The target is DDB_G0287875, a PH domain-containing protein from Dictyostelium discoideum. Its binding site spans β-strands and adjoining loops, where arginines and lysines lie among aromatic, aliphatic and acidic side chains. The binder is a nanobody with three binding loops, CDR1, CDR2 and CDR3.

Target sequence: SKGKSGWLLRKRPGRYDKLYSVSKADKYLRLYENEDTDNDPLYELSLENSIIELKQDLHLQLTLGNSERYIFTHESESEIVSWAQELQATMN

Starting nanobody: AVQLQASGGGFVQPGGSLRLSCAASGFTFISYVMGWFRQAPGKEREFVSAIDASGREIDYADSVKGRFTISRDNSKNTVYLQMNSLRAEDTATYYCARFDYEDDAFDIWGQGTQVTVSS

This is the structural model for those sequences.
């Protein structure tokens, strides 16, 4: 995997939170408050044993190995599709 | 069958404390955002608090911030609401609920537990 970074919208009840998201070859998806990735991420999500599902409503569902579930989307259809492909490739 | 069972309500004097519990069954609890709502007689049901799958993202209604604490124990499939500094206006039936992101709404509801704050 080549990695990917960019903004994603994380679904919360009644809102979306905008998080700067970074995927690298170490099989973690890191979620940051902003583009300054020298700071600690708000979340480090292990992709080991995860399931990636792109739903018909263009929400990307990430189910971690411990069954925690995170829902993401993006305003651009091509961008959320690209994220689904990247995360799936990272897990292979 | 998907079920949520709320308990822990009761009668308490103003300034007192109660801890509500909500036991979940029939679904993968750790995968879902869970919430607490309340409804007093003659009023609309109102949001109280929500907690995400990880337990790290927590929301509170302004009226309960600093007094109520939501938590979850994923090993027991249970979400809790610790209620401190209770007031008469906290009197209501309290309901727990599971969040459905597709509808942006809570879709599965418990039967509720009554909390009465009175001197």
């Amino acid at each position: 995997s080549k990695g990917k970074s960019g903004w994603l919208l994380r679904k919360r009840p009644g809102r979306y939170d905008k998080l700067y998201s970074v995927s690298k070859a170490d099989k973690y998806l890191r979620l940051y408050e902003n583009e300054d990735t020298d700071n600690d991420p708000l979340y480090e999500l292990s992709l080991e044993n995860s399931i990636i599902e792109l739903k018909q409503d263009l929400h990307l569902q990430l189910t971690l190995g411990n069954s925690e579930r995170y829902i993401f989307t993006h305003e651009s259809e091509s961008e959320i599709v690209s994220w689904a492909q990247e995360l799936q490739a990272t897990m292979n | 069958a998907v079920q949520l069972q709320a308990s822990g309500g009761g009668f308490v004097q103003p300034g007192g404390s109660l801890r509500l519990s909500c036991a979940a069954s029939g679904f993968t609890f750790i995968s879902y955002v869970m919430g607490w709502f309340r409804q007093a007689p003659g009023k609309e049901r109102e949001f109280v608090s929500a907690i995400d799958a990880s337990g790290r993202e927590i929301d509170y209604a302004d009226s309960v911030k600093g007094r109520f604490t939501i938590s979850r124990d994923n090993s027991k499939n249970t979400v809790y609401l610790q209620m401190n500094s209770l007031r008469a206006e906290d009197t209501a039936t309290y309901y727990c609920a599971r969040f459905d992101y597709e509808d942006d709404a809570f879709d599965i509801w418990g039967q509720g537990t009554q909390v009465t704050v009175s001197s």

All structures and outcomes here are computed rather than measured, so real binding may differ. Residues are numbered sequentially along each chain, not by an antibody scheme. Each mutant is made from, and compared with, the best design so far, called the parent.

## Mutant 1: glutamine at 31

The sequence containing p.Ser31Gln is predicted to bind the target more loosely. In the parent, Ser31 of CDR1 hydrogen-bonds to the backbone of target Ser67. Glutamine may be too long to make that bond, but the mutant cannot be placed reliably on the target, so this remains an inference. Serine stays.

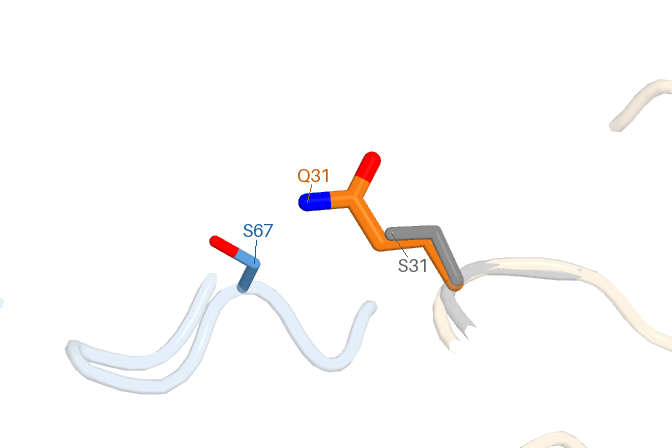
Close-up of p.Ser31Gln with the parent laid onto the new pose, showing the old side chain in gray, the new one in orange and target Ser67 in blue. Throughout, dashed lines are the polar contacts of just the one model drawn; some don't hold up in repeat predictions, and the text doesn't count them.

## Mutant 2: histidine at 32

With p.Tyr32His present, the binder's hold is expected to loosen. Tyr32 of CDR1 rests against target Arg69, whereas the mutant has no dependable modelled pose. A smaller, more polar ring may be a poorer partner for arginine, and the mutation is dropped.

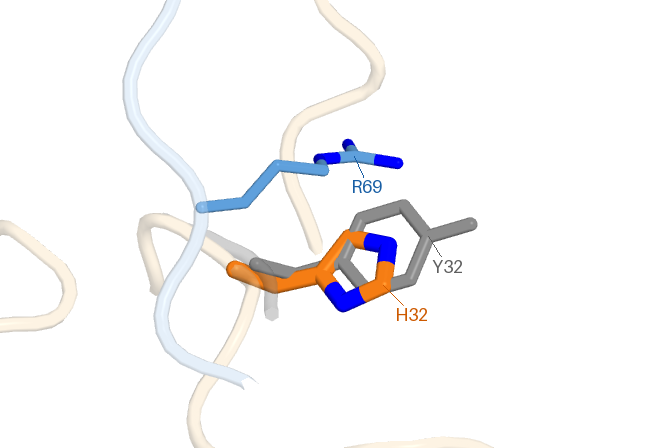
The p.Tyr32His mutation beside target Arg69.

## Mutant 3: histidine at 99

The predicted binding verdict for p.Phe99His is steady. Phe99 of CDR3 lies against target Arg12 and Pro13, and histidine keeps only the proline contact. Elsewhere, binder Phe106 leaves target Pro13 while binder Ile30 reaches target Asn66. These shifts may roughly cancel, and the parent is kept.

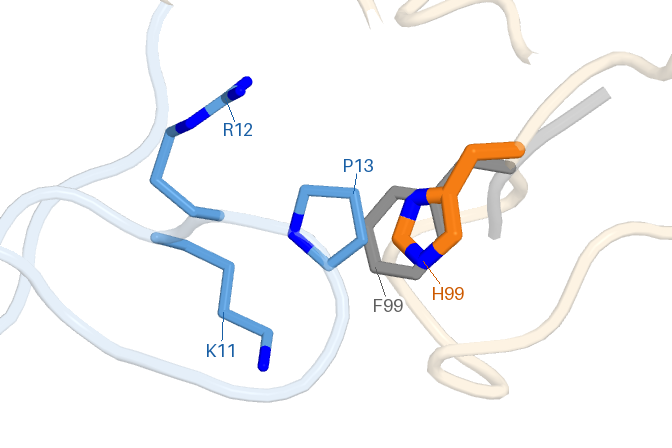
The p.Phe99His mutation with target Lys11, Arg12 and Pro13.

## Mutant 4: tyrosine at 99

Modelled binding by the p.Phe99Tyr variant surpasses that of the parent. Tyrosine preserves the ring contact with target Pro13 but not with Arg12, and binder Glu57 also stops packing against that arginine. The added hydroxyl shows no new hydrogen bond, so the contacts do not explain the gain. This mutant becomes the parent.

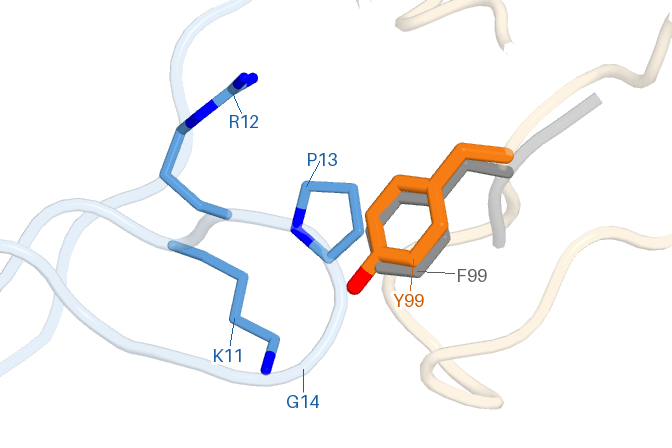
The p.Phe99Tyr mutation with target Lys11 through Gly14.

## Mutant 5: tryptophan at 57

For p.Glu57Trp, predicted affinity is greatly improved over the parent. Glu57 of CDR2 hydrogen-bonds to target Tyr43 and, through its backbone, to target Arg12, but it also holds a negative charge near target Asp17. Tryptophan instead lies against Arg12 and Pro13, with its backbone bonded to Tyr43.

Relief of charge repulsion and a broad ring against arginine plausibly both help, even though binder Asp59 loses its salt bridge to target Arg12. Trp57 is carried forward.

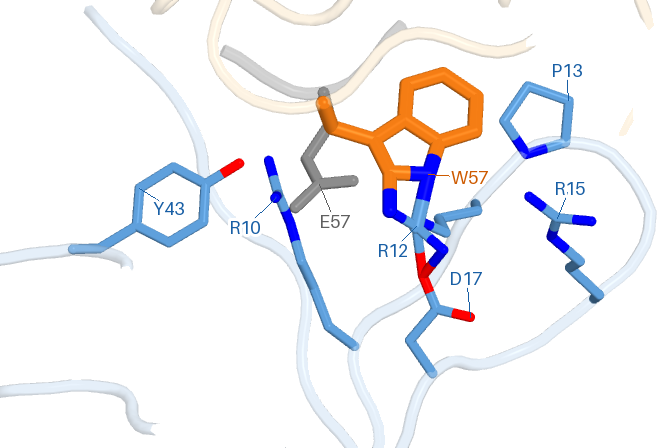
The p.Glu57Trp mutation among target Arg10, Arg12, Pro13, Arg15, Asp17 and Tyr43.

## Mutant 6: positions 52 and 99

The form carrying p.Asp52Ser and p.Tyr99Gln is predicted to grip the target far less tightly. In the parent, Asp52 of CDR2 makes a salt bridge with target Arg10 and a hydrogen bond to target Tyr43, while binder Tyr99 covers target Pro13. The mutant removes both the charge and the ring, and no trustworthy pose emerges. Either loss could be responsible, and neither mutation is kept.

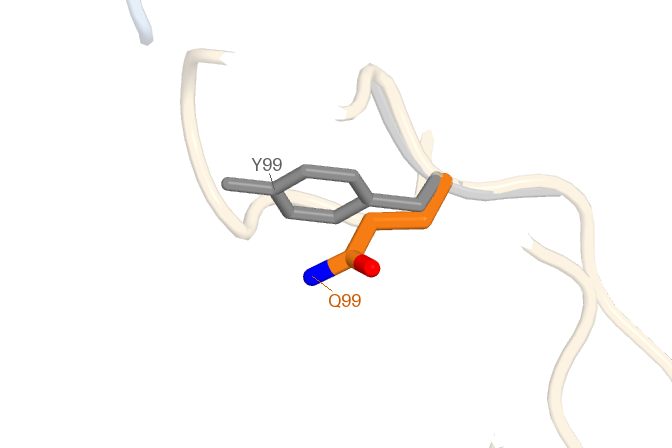
The p.Tyr99Gln mutation with the parent laid onto the new pose and no target residue close enough to draw.

## Mutant 7: methionine at 56

The sequence containing p.Arg56Met is computed to bind about as tightly as the parent. Arg56 of CDR2 leans on target Tyr43 and hydrogen-bonds to the backbone of target Leu42. Methionine keeps the packing without the bond, and binder Val33 slips off target Pro13. A long side chain against Tyr43 may therefore matter more than charge. The parent stays.

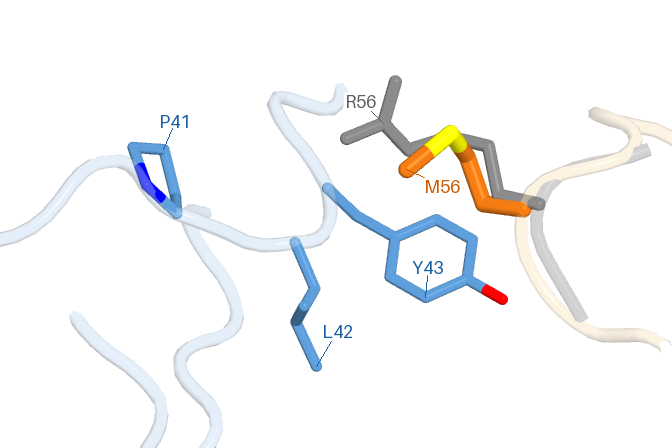
The p.Arg56Met mutation beside target Pro41, Leu42 and Tyr43.

## Mutant 8: serine at 57

With p.Trp57Ser present, the binder's hold is expected to loosen slightly. The ring's packing against target Arg12 and Pro13 gives way to hydrogen bonding with Arg12. Binder Asp59 regains its salt bridge to that arginine, while binder Arg56 loses its bond to target Leu42.

So small a penalty suggests that much of tryptophan's advantage over glutamate comes from removing the acid, with the ring adding a little more. Trp57 remains.

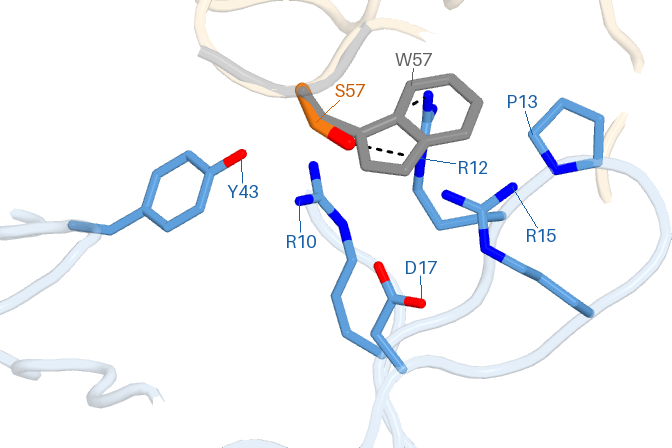
The p.Trp57Ser mutation with nearby target residues including Arg12, Pro13, Asp17 and Tyr43.

## Mutant 9: positions 30, 54 and 101

For p.Ile30Asn, p.Ser54Tyr and p.Tyr101Met together, the predicted binding verdict is much worse. In the parent, Ile30 of CDR1 sits against target Ser67 and Glu68, Ser54 of CDR2 only grazes target Tyr43, Glu68 and Tyr70, and Tyr101 of CDR3 meets target His59 and Ile71. Lost packing or crowding at position 54 could each hurt, but the causes cannot be separated, and the mutant's pose is uncertain. All three are discarded.

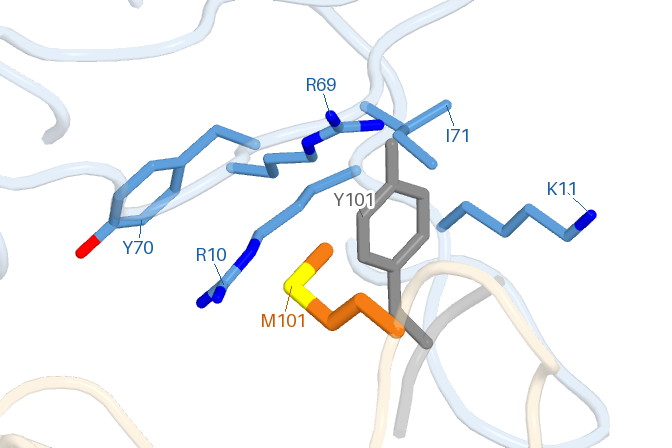
The p.Tyr101Met mutation with the parent laid onto the new pose, near target Arg10, Lys11, Arg69, Tyr70 and Ile71.

## Mutant 10: serine at 50

Computed binding by the p.Ala50Ser variant trails that of the parent. Neither residue at this CDR2 position makes lasting contact with the target. However, binder Trp57 trades its packing on target Pro13 for target Leu42 and Tyr43, and its hydrogen bonding to Tyr43 changes. The effect may thus be indirect, through a displaced neighbour. Alanine is retained.

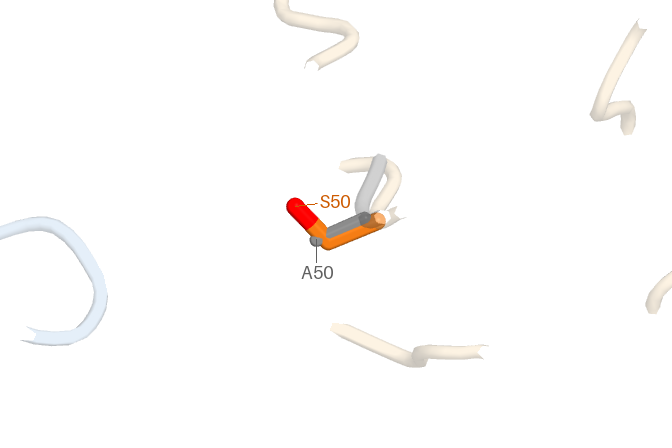
The p.Ala50Ser mutation, with no target residue close enough to draw.

## Mutant 11: positions 33, 53 and 101

With p.Val33Gln, p.Ala53Ser and p.Tyr101Trp, predicted affinity is slightly improved over the parent. In CDR1, Gln33 exchanges valine's contact with target Pro13 for a hydrogen bond to the backbone of target Lys11. In CDR2, Ser53 keeps alanine's contact with target Glu68 and adds a bond to the backbone of target Arg69. In CDR3, Trp101 still covers target His59 and Ile71, but also reaches Lys55 and hydrogen-bonds to Gln61.

Binder Tyr99 now touches target Arg12 and bonds to its backbone, while binder Trp57 loses its backbone bond to target Tyr43. The added polar contacts may explain the small gain, though no single mutation can be credited. All three pass into the new parent.

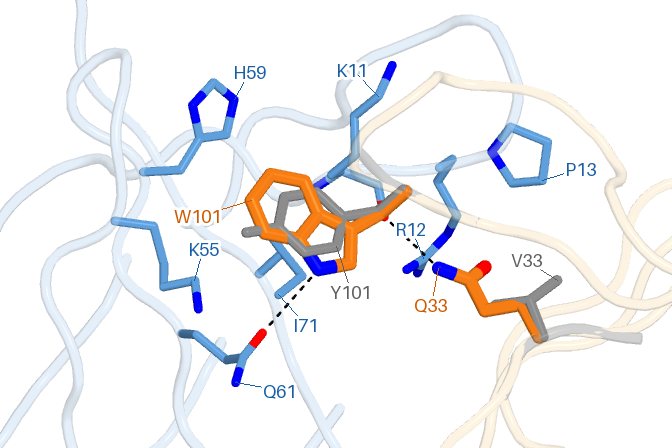
The p.Tyr101Trp and p.Val33Gln mutations with target Lys11, Arg12, Pro13, Lys55, His59, Gln61 and Ile71.

## Mutant 12: phenylalanine at 32

The p.Tyr32Phe form is predicted to grip the target about as tightly as the parent. The ring still rests on target Arg69, which suggests that the hydroxyl is dispensable. Binder Asp52 gains packing against target Arg10, and binder Trp57 recovers its backbone bond to target Tyr43, without clear benefit. Tyr32 stays.

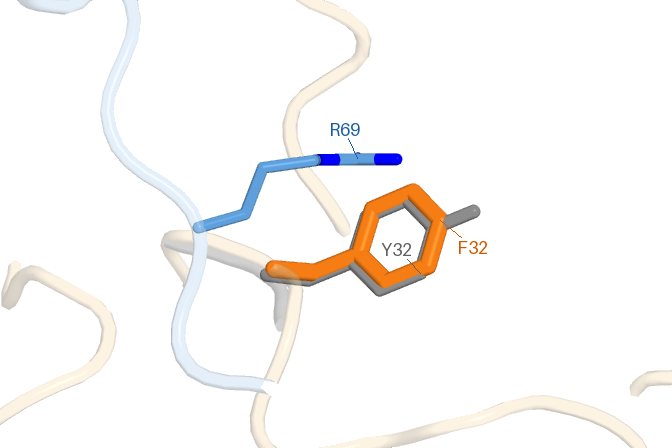
The p.Tyr32Phe mutation beside target Arg69.

## Mutant 13: glutamine at 32

The sequence containing p.Tyr32Gln is modelled as binding more loosely. Glutamine only brushes target Arg69, and new contacts from binder Ile30 to target Asn66 and from binder Asp52 to target Arg10 and Arg12 apparently fail to compensate. Taken with histidine and phenylalanine, this points to a preference for a six-membered aromatic ring against the arginine. The parent is kept.

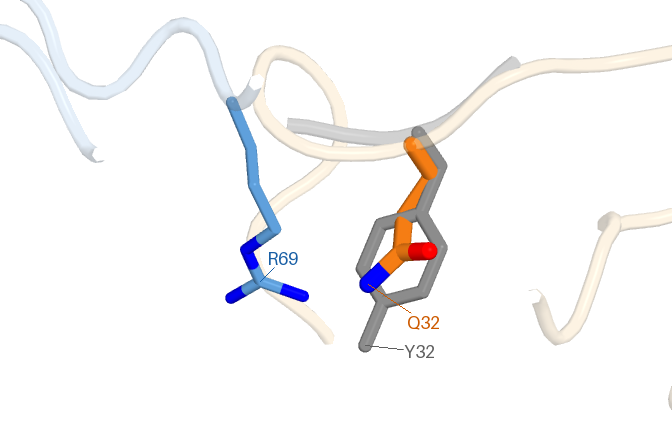
The p.Tyr32Gln mutation beside target Arg69.

## Mutant 14: positions 30, 31 and 57

With p.Ile30His, p.Ser31Arg and p.Trp57Gln present, the binder's hold is expected to loosen. Binder His30 touches target Ser67 but no longer Glu68. Binder Arg31 gives up serine's bond to the Ser67 backbone and brings positive charge near target Arg69, which loses contact with binder Tyr32. Binder Gln57 replaces ring packing on target Arg12 and Arg15 with hydrogen bonds to Arg10 and Arg12 and a contact with Tyr43.

Repulsion and lost packing are plausible causes, but other contacts also shift and no mutation is isolated. None is kept.

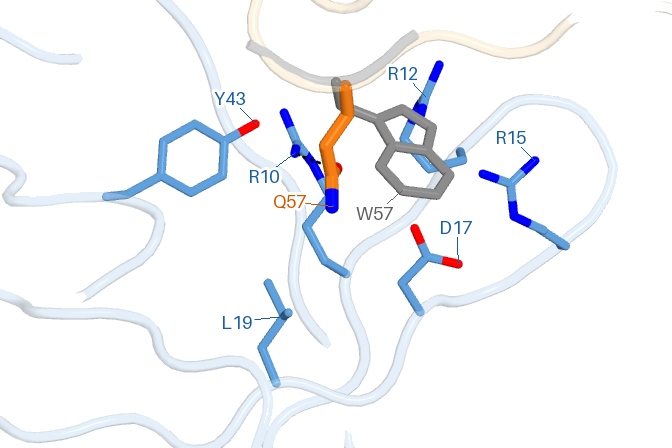
The p.Trp57Gln mutation with nearby target residues including Arg10, Arg12, Arg15 and Tyr43.

## What the predictions favor

The best design is mutant 11, which carries p.Val33Gln, p.Ala53Ser, p.Glu57Trp, p.Phe99Tyr and p.Tyr101Trp. It has a confidently modelled interface and is predicted to bind far better than the start.

Final sequence: AVQLQASGGGFVQPGGSLRLSCAASGFTFISYQMGWFRQAPGKEREFVSAIDSSGRWIDYADSVKGRFTISRDNSKNTVYLQMNSLRAEDTATYYCARYDWEDDAFDIWGQGTQVTVSS

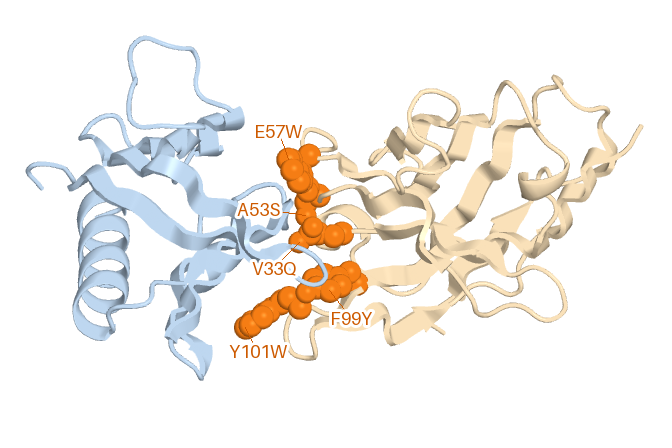
The whole final complex, with the target pale blue, the binder pale orange and side chains that differ from the start as orange spheres.

The predictions favor aromatic rings against the target's arginines and proline: tyrosine or phenylalanine at binder position 32 for Arg69, tyrosine at 99 for Arg12 and Pro13, and tryptophan at 57 for Arg12 and Arg15. Serine at 57 costs only a little. Binder Trp101, over target Lys55, His59 and Ile71, is slightly favored as a set with Gln33 and Ser53, which bond to the target backbone.

The best model also keeps binder Asp52 and Asp104 paired with target Arg10 and Lys11, respectively, a small Ser31 bonded to target Ser67, and hydrophobic packing from binder Ile30 and Phe106. Binder position 56 accepts either arginine or methionine against target Tyr43.

The predictions argue against an acid at binder position 57 near target Asp17, histidine or glutamine at 32, glutamine at 31 and serine at 50. Arginine at 31, polar replacements at 30, added bulk at 54, and loss of the acid at 52 or the rings at 99 and 101 also warrant caution, although that evidence comes only from combined mutations.